# Designing a nanobody against a ubiquinol-cytochrome c reductase iron-sulfur subunit

Target, the bacterial ubiquinol-cytochrome c reductase iron-sulfur subunit: MHSVTFLQDQQVYIVRLPEGFYAVSAVCTHLGCITQWKPDADMIACPCHGSKFHPDGTKIEGPAPRPLPHFAISLTADGELLVDKLQIIKASQVLKA

Starting nanobody, numbered sequentially: QVQLQESGGGLVQAGGSLRLSCATSTHALNVFQMAWFRQAPGKEREFVAVLYLESGSTDYANSVKNRFTISRDNAKNTVYLQMNSLKPEDTAVYYCAALTYRSYGGIIILKINWGQGTQVTVSS

A model of the two together, with the target as the first chain:
């Protein structure tokens, strides 16, 4: 069970899991088109050439050569969620919260 | 800062209906998600419903699916929770929440902004 929040103007998905959070780039790894969240299909879809991804950024199908990258994510002292788009992290790293 | 004002709570008999309202401030440009939570005495605050403002998508806690509906007034920054087929276990303080973010270069900070709450009491 997960929920996906798409920050369209920031080109980032925030994915909440029972065990924590991760942040996924919305920029398709094929040619840089901005992907969209498709909640009914539980997938991230690129409109340009048909690449499709799981919410964790792993590829389902299409011409994209790599998974969607994950950004660094942390919890501030005030309990706010901080995403640093300048830092790419391993997809296995989940902010436990 | 986002200011939230809930209204519409009260006392209702089991099986009845109420509509809660949550008005946001006129300067809430960075709100991307509105939600309802509730807290019964002695329990933790729990998720009830969410509206994703950009897509219009909604989601619900299993305990309220098909009985509660979250919606939005297009002309106003007001979000509603229509509560039908109310049960005594729905008795709680209901809180509106707005998720905002701010960004500085490549840094995004997300914040949950809470209202003051409105009491809903469902008598058997």
């Amino acid at each position: 069970m997960h929920s996906v929040t798409f920050l369209q103007d920031q080109q980032v998905y925030i994915v909440r899991l029972p065990e924590g959070f991760y942040a996924v780039s919305a920029v398709c790894t094929h040619l840089g088109c901005i992907t969209q969240w498709k909640p009914d299909a539980d997938m991230i879809a690129c409109p340009c050439h048909g690449s499709k991804f799981h919410p964790d950024g792993t590829k389902i199908e299409g011409p994209a050569p790599r998974p969607l990258p994950h950004f660094a994510i942390s919890l501030t002292a005030d309990g706010e969620l901080l995403v640093d788009k300048l830092q790419i992290i391993k997809a296995s790293q989940v902010l436990k919260a | 800062q986002v200011q939230l004002q809930e209204s519409g709570g009260g006392l209702v008999q089991a099986g009845g209906s109420l509509r809660l309202s949550c008005a946001t401030s006129t300067h809430a440009l960075n709100v991307f998600q509105m939600a309802w939570f509730r807290q019964a005495p002695g329990k933790e605050r729990e998720f009830v419903a969410v509206l994703y403002l950009e897509s219009g998508s909604t989601d619900y806690a299993n305990s309220v699916k098909n009985r509660f509906t979250i919606s939005r007034d297009n002309a106003k920054n007001t979000v509603y929770l229509q509560m039908n087929s109310l049960k005594p276990e729905d008795t709680a303080v209901y809180y509106c929440a707005a998720l905002t973010y701010r960004s500085y270069g490549g840094i995004i900070i997300l914040k949950i902004n809470w209202g003051q709450g409105t009491q809903v009491t469902v008598s058997s």

All structures and binding outcomes here are computed predictions rather than measurements.

## Design 1

The nanobody starts as the working design and receives Y101H + G106K + I109E in CDR3. Y101 contacts target L7, D9 and Q10, G106 pairs backbones with target K85, and I109 rests against target E80 and L82.

The combination is likely very detrimental to binding. No reliable pose emerges, though placing like charges beside target K85 and E80 could contribute.

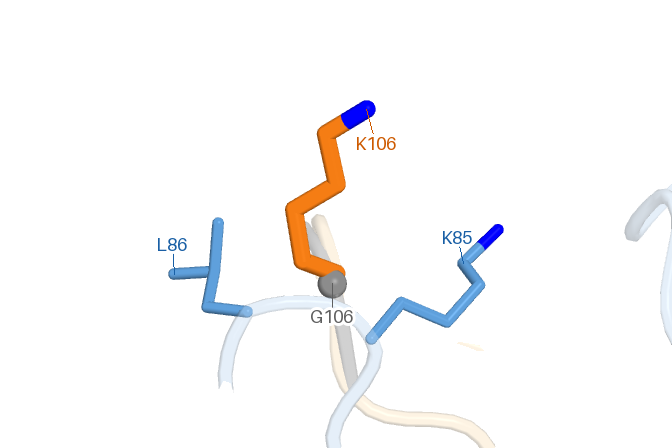
G106K near target K85 and L86, with the old side chain gray, the new orange and the target blue. Dashes in these pictures mark polar contacts in a single prediction; the text follows the consensus of the predictions, so the two can differ.

## Design 2

F32I + S103V + L110I changes CDR1 and CDR3. F32 touches target T5 and L7, S103 hydrogen-bonds to target Q10, and L110 meets target I14 and L81.

Predicted affinity increases, making this the working design. I32 retains only target L7, V103 packs against target Q10, and I110 adds target L7. Better nonpolar packing may explain their joint gain.

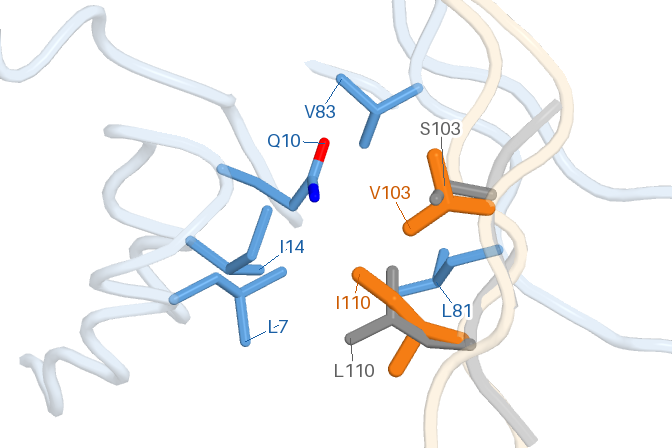
L110I and S103V with target L7, Q10, I14, L81 and V83.

## Design 3

In E54Q + G106N + K111R, CDR2 residue E54 grazes target F6 and Q8, G106 bonds to target K85, and K111 lies against target E80.

With these mutations, the binder is predicted to match the working design, which stays. N106 reaches target L86 and R111 forms a salt bridge with target E80. Losing the hydrogen bond from binder Q33 to target T5 may offset them.

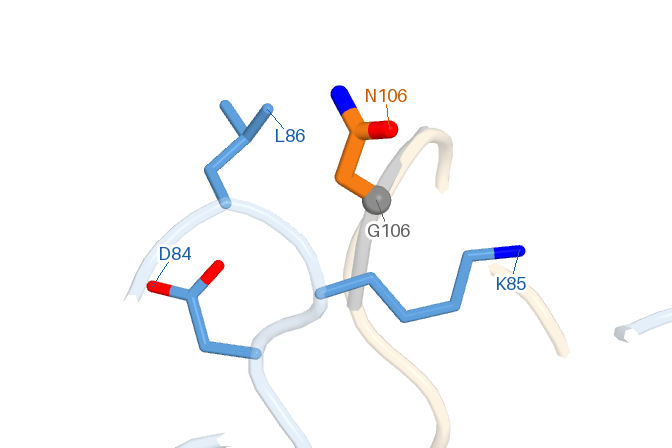
G106N beside target D84, K85 and L86.

## Design 4

Q33E + E54Q + G106N repeats two of those mutations and replaces Q33, the partner of target T5.

Afterward, computed affinity is about the same, and nothing is kept. Q54 hydrogen-bonds to the backbone of target F6 and N106 again reaches target L86. However, E33 only brushes target T5, and binder I108 loses target V12.

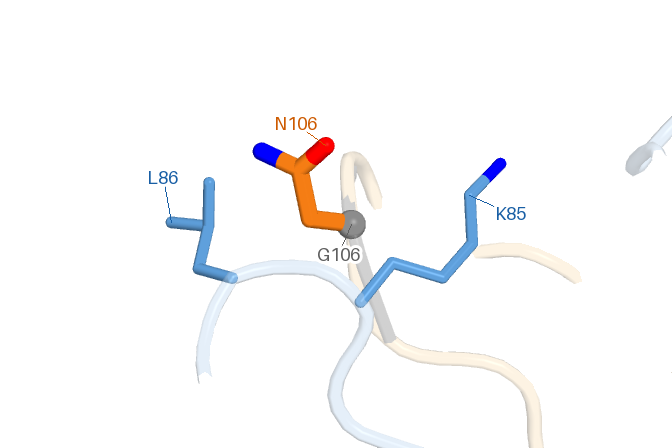
G106N beside target K85 and L86.

## Design 5

I108P + I109L + I110L alters a stretch that pairs backbones with target V83 and L81. I108 also contacts target L7, Q10, V12 and K85.

Introducing them brings a steep predicted decline in binding, with no dependable pose. Proline lacks an amide hydrogen and could disrupt the strand pairing, although its effect is not isolated.

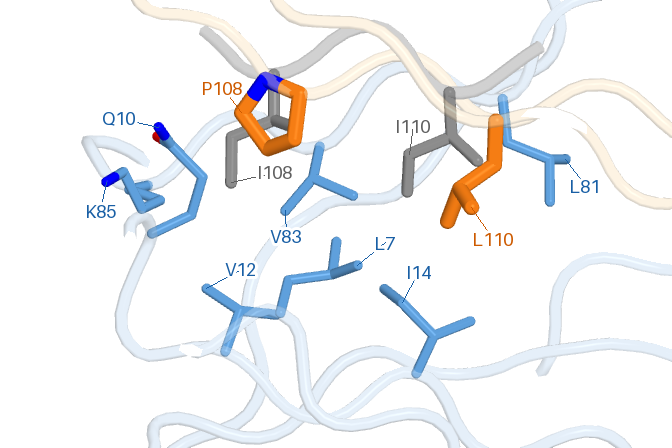
I108P and I110L with target L7, Q10, V12, I14, L81, V83 and K85.

## Design 6

Q33D + Y101Q + I109S replaces Q33 at target T5, Y101 at target L7 and D9, and I109 at target E80 and L82.

These mutations are expected to make the binder less potent. Q101 and S109 hydrogen-bond to target D9 and E80, but their packing disappears, and D33 loses target T5. Polar bonds seem a poor exchange for the lost nonpolar contact.

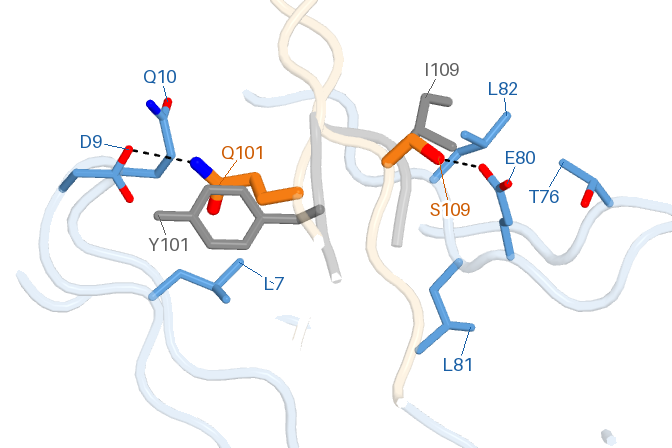
Y101Q and I109S with target L7, D9, Q10, T76, E80, L81 and L82.

## Design 7

E54T + Y101R + I108Y + I110L changes the peripheral E54 and three residues that share target L7.

The set is likely to harm binding severely. The model finds no trustworthy pose, so crowding by the larger Y108 is only a conjecture.

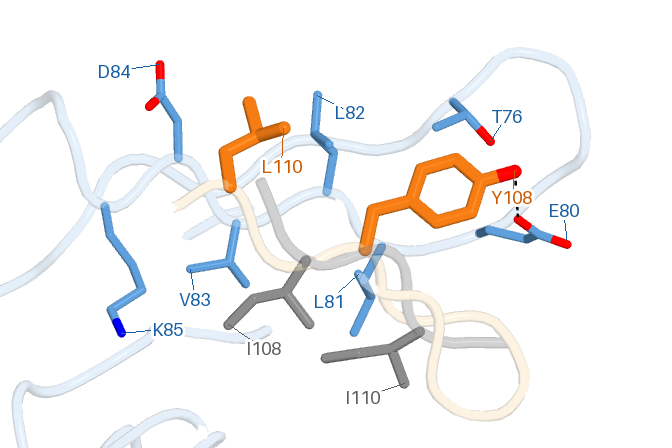
I108Y and I110L near target T76 and E80 through K85.

## Design 8

L53W + E54Q + G106N + K111R extends design 3 by mutating CDR2 residue L53, which has no stable target contact.

Modelled affinity rises, and this becomes the working design. Comparison with design 3 points to L53W, yet W53 makes no lasting contact either. The contacts do not explain the gain, which might reflect loop shape.

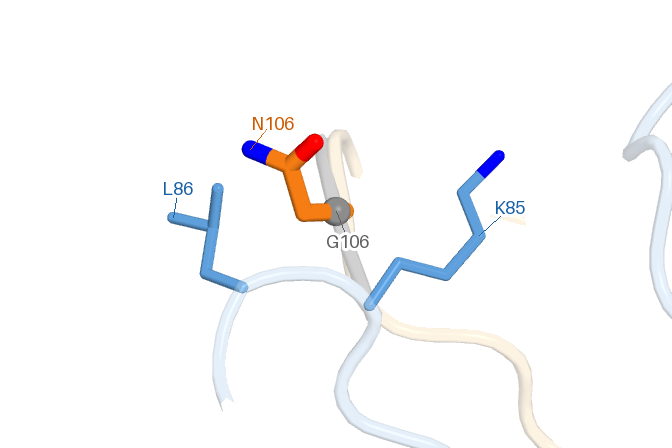
G106N next to target K85 and L86.

## Design 9

Y101G + N106K + R111T replaces Y101 at target L7 and D9, N106 at target K85 and L86, and R111 at target E80.

The binder is predicted to underperform the working design. G101 loses contact, T111 gives up the salt bridge, and K106 brings positive charge close to target K85. Both lost packing and repulsion plausibly contribute.

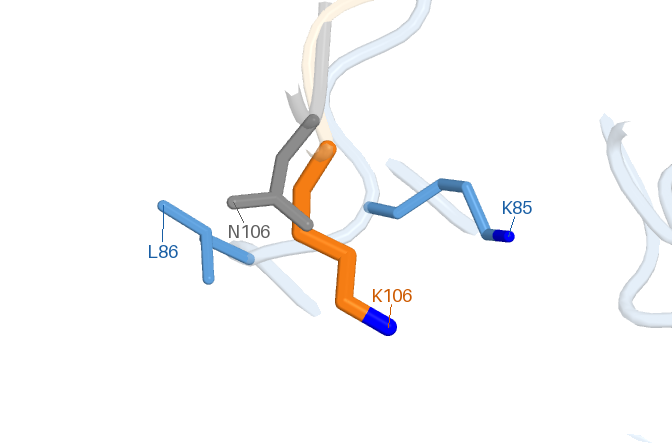
N106K beside target K85 and L86.

## Design 10

Q33E + Y52H + Y104R + I112W changes residues across all three CDRs, none of which consistently touches the target in the working design.

After these mutations, predicted affinity is higher, and all are carried forward. E33 forms a salt bridge with target R16, H52 hydrogen-bonds to target S3, W112 grazes target R16, and R104 makes no steady contact. Binder Q54 gains target T5 and F6, while binder L99 gains target F21. The broader interface probably helps, but Q33E made no such bridge in design 4, so context matters.

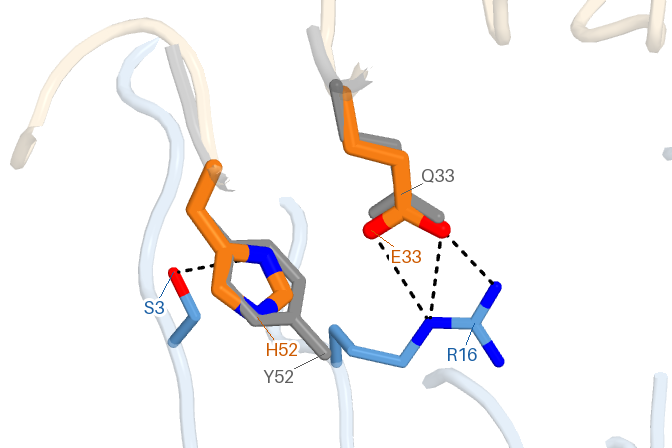
Y52H and Q33E near target S3 and R16, with the old binder laid onto the new pose.

## Design 11

In H52Y + S57R + N106D + I110L, H52 and S57 adjoin target S3, N106 meets target K85 and L86, and I110 meets target I14 and L81.

The calculation shows essentially no shift in binding, and the working design stands. Y52 trades its hydrogen bond for added packing on target R16, R57 bonds to the backbone of target H2, and L110 loses target I14. These exchanges may cancel.

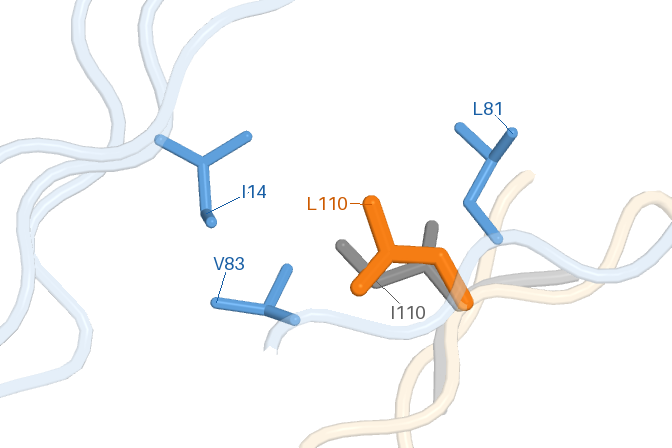
I110L with target I14, L81 and V83.

## Design 12

L99I + I110V + R111T alters the side chains facing target F21, I14 and E80, respectively.

The binder is expected to be about equally potent, so the mutations are dropped. I99 adds target R16, V110 loses target I14, and T111 hydrogen-bonds to target E80. The salt bridge at binder position 111 seems replaceable here.

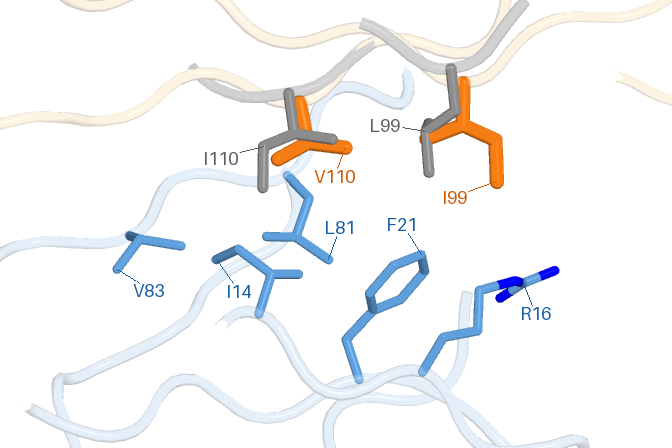
I110V and L99I with target I14, R16, F21, L81 and V83.

## Design 13

E33D + S57Y + N106H + I109P replaces residues touching target R16, S3, K85 and L82, respectively.

The set is likely neutral for binding and is not retained. D33 preserves the salt bridge, Y57 makes no regular contact, H106 adds a hydrogen bond to target D84, and P109 keeps the old packing. Proline may fit because binder position 109 lies between the residues that pair backbones with the target.

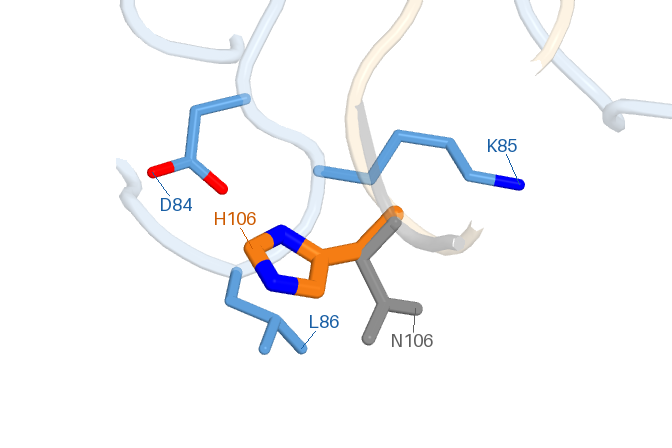
N106H beside target D84, K85 and L86.

## Design 14

In H52Y + V103T + N106D + W112F, the old residues touch target S3, Q10, K85 and, lightly, R16, respectively.

Computed affinity decreases. Y52 only skims target S3, F112 makes no stable contact, and binder Q54 and L99 lose their packing. Design 11 tolerated H52Y + N106D, which casts suspicion on V103T or W112F, although the accompanying mutations differ.

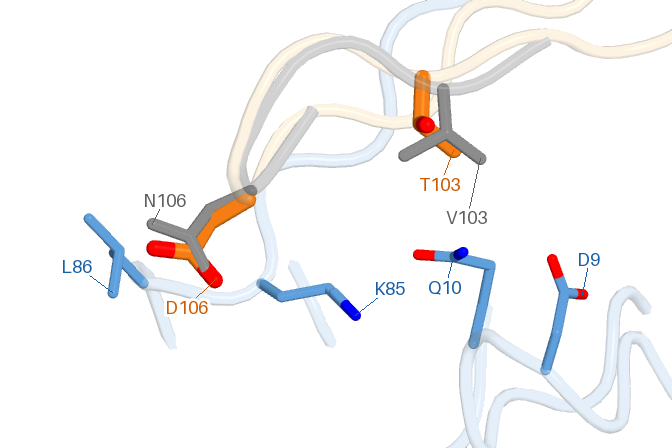
N106D and V103T with target D9, Q10, K85 and L86.

## Design 15

Y101H + N106Y + I108L changes Y101 at target L7 and D9, N106 at target K85 and L86, and I108 at target V12, V83 and their neighbors.

The binder is predicted to fall far short of the working design. Y106 preserves its contacts, but H101 merely grazes target Q10 and L108 loses target V12 and K85. Binder E33 and H52 also lose their bonds, suggesting that CDR3 fit affects the wider interface.

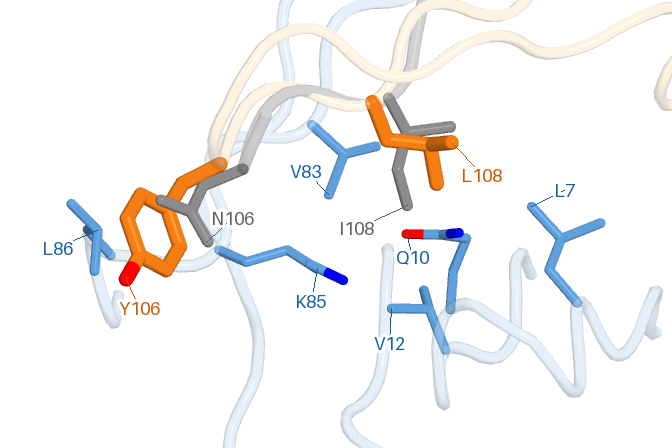
I108L and N106Y with target L7, Q10, V12, V83, K85 and L86.

## Design 16

E33F + Q54T + Y101K + I108Y replaces E33 at target R16, Q54 at target T5 and F6, and two residues packed against target L7.

Predicted affinity is much lower, and no credible pose remains. Removing the acid while changing both CDR3 packing residues may disturb too much at once.

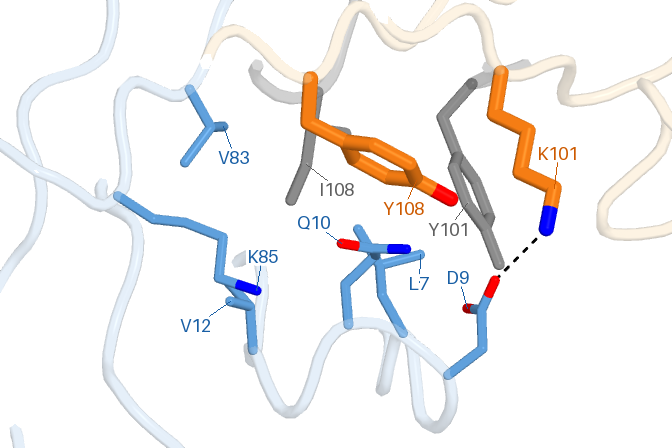
I108Y and Y101K with target L7, D9, Q10, V12, V83 and K85.

## What the target favors

Design 10 is best overall, combining the mutations of designs 2, 8 and 10. Its predicted binding is far better than the starting nanobody's, with moderate confidence in the interface.

Final sequence: QVQLQESGGGLVQAGGSLRLSCATSTHALNVIEMAWFRQAPGKEREFVAVLHWQSGSTDYANSVKNRFTISRDNAKNTVYLQMNSLKPEDTAVYYCAALTYRVRGNIIIIRWNWGQGTQVTVSS

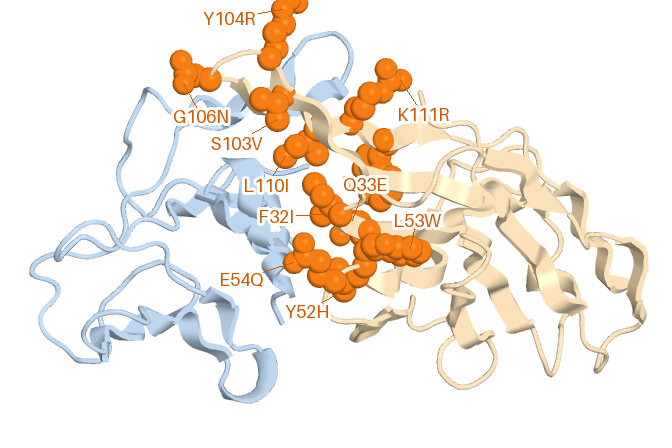
The final complex, with the target pale blue, the binder pale orange and mutated side chains as orange spheres.

The predictions favor a CDR3 strand whose positions 106, 108 and 110 pair backbones with target K85, V83 and L81. They favor I108 against target L7, V12 and V83, and Y101 against target L7 and D9. Every design changing either residue fares worse, though always alongside other mutations. Binder position 110 accepts several aliphatic side chains, with isoleucine reaching target I14, while positions 107 and 109 supply packing against target L82.

Around this core, the models favor an acid at binder position 33 facing target R16, and binder R102 and R111 facing target E80. Binder H52 and Q54 provide hydrogen bonds to target S3 and F6, and W53 appears to help indirectly. The predictions argue against proline or tyrosine at binder position 108, loss of the tyrosine at 101, and lysine at 106 beside target K85.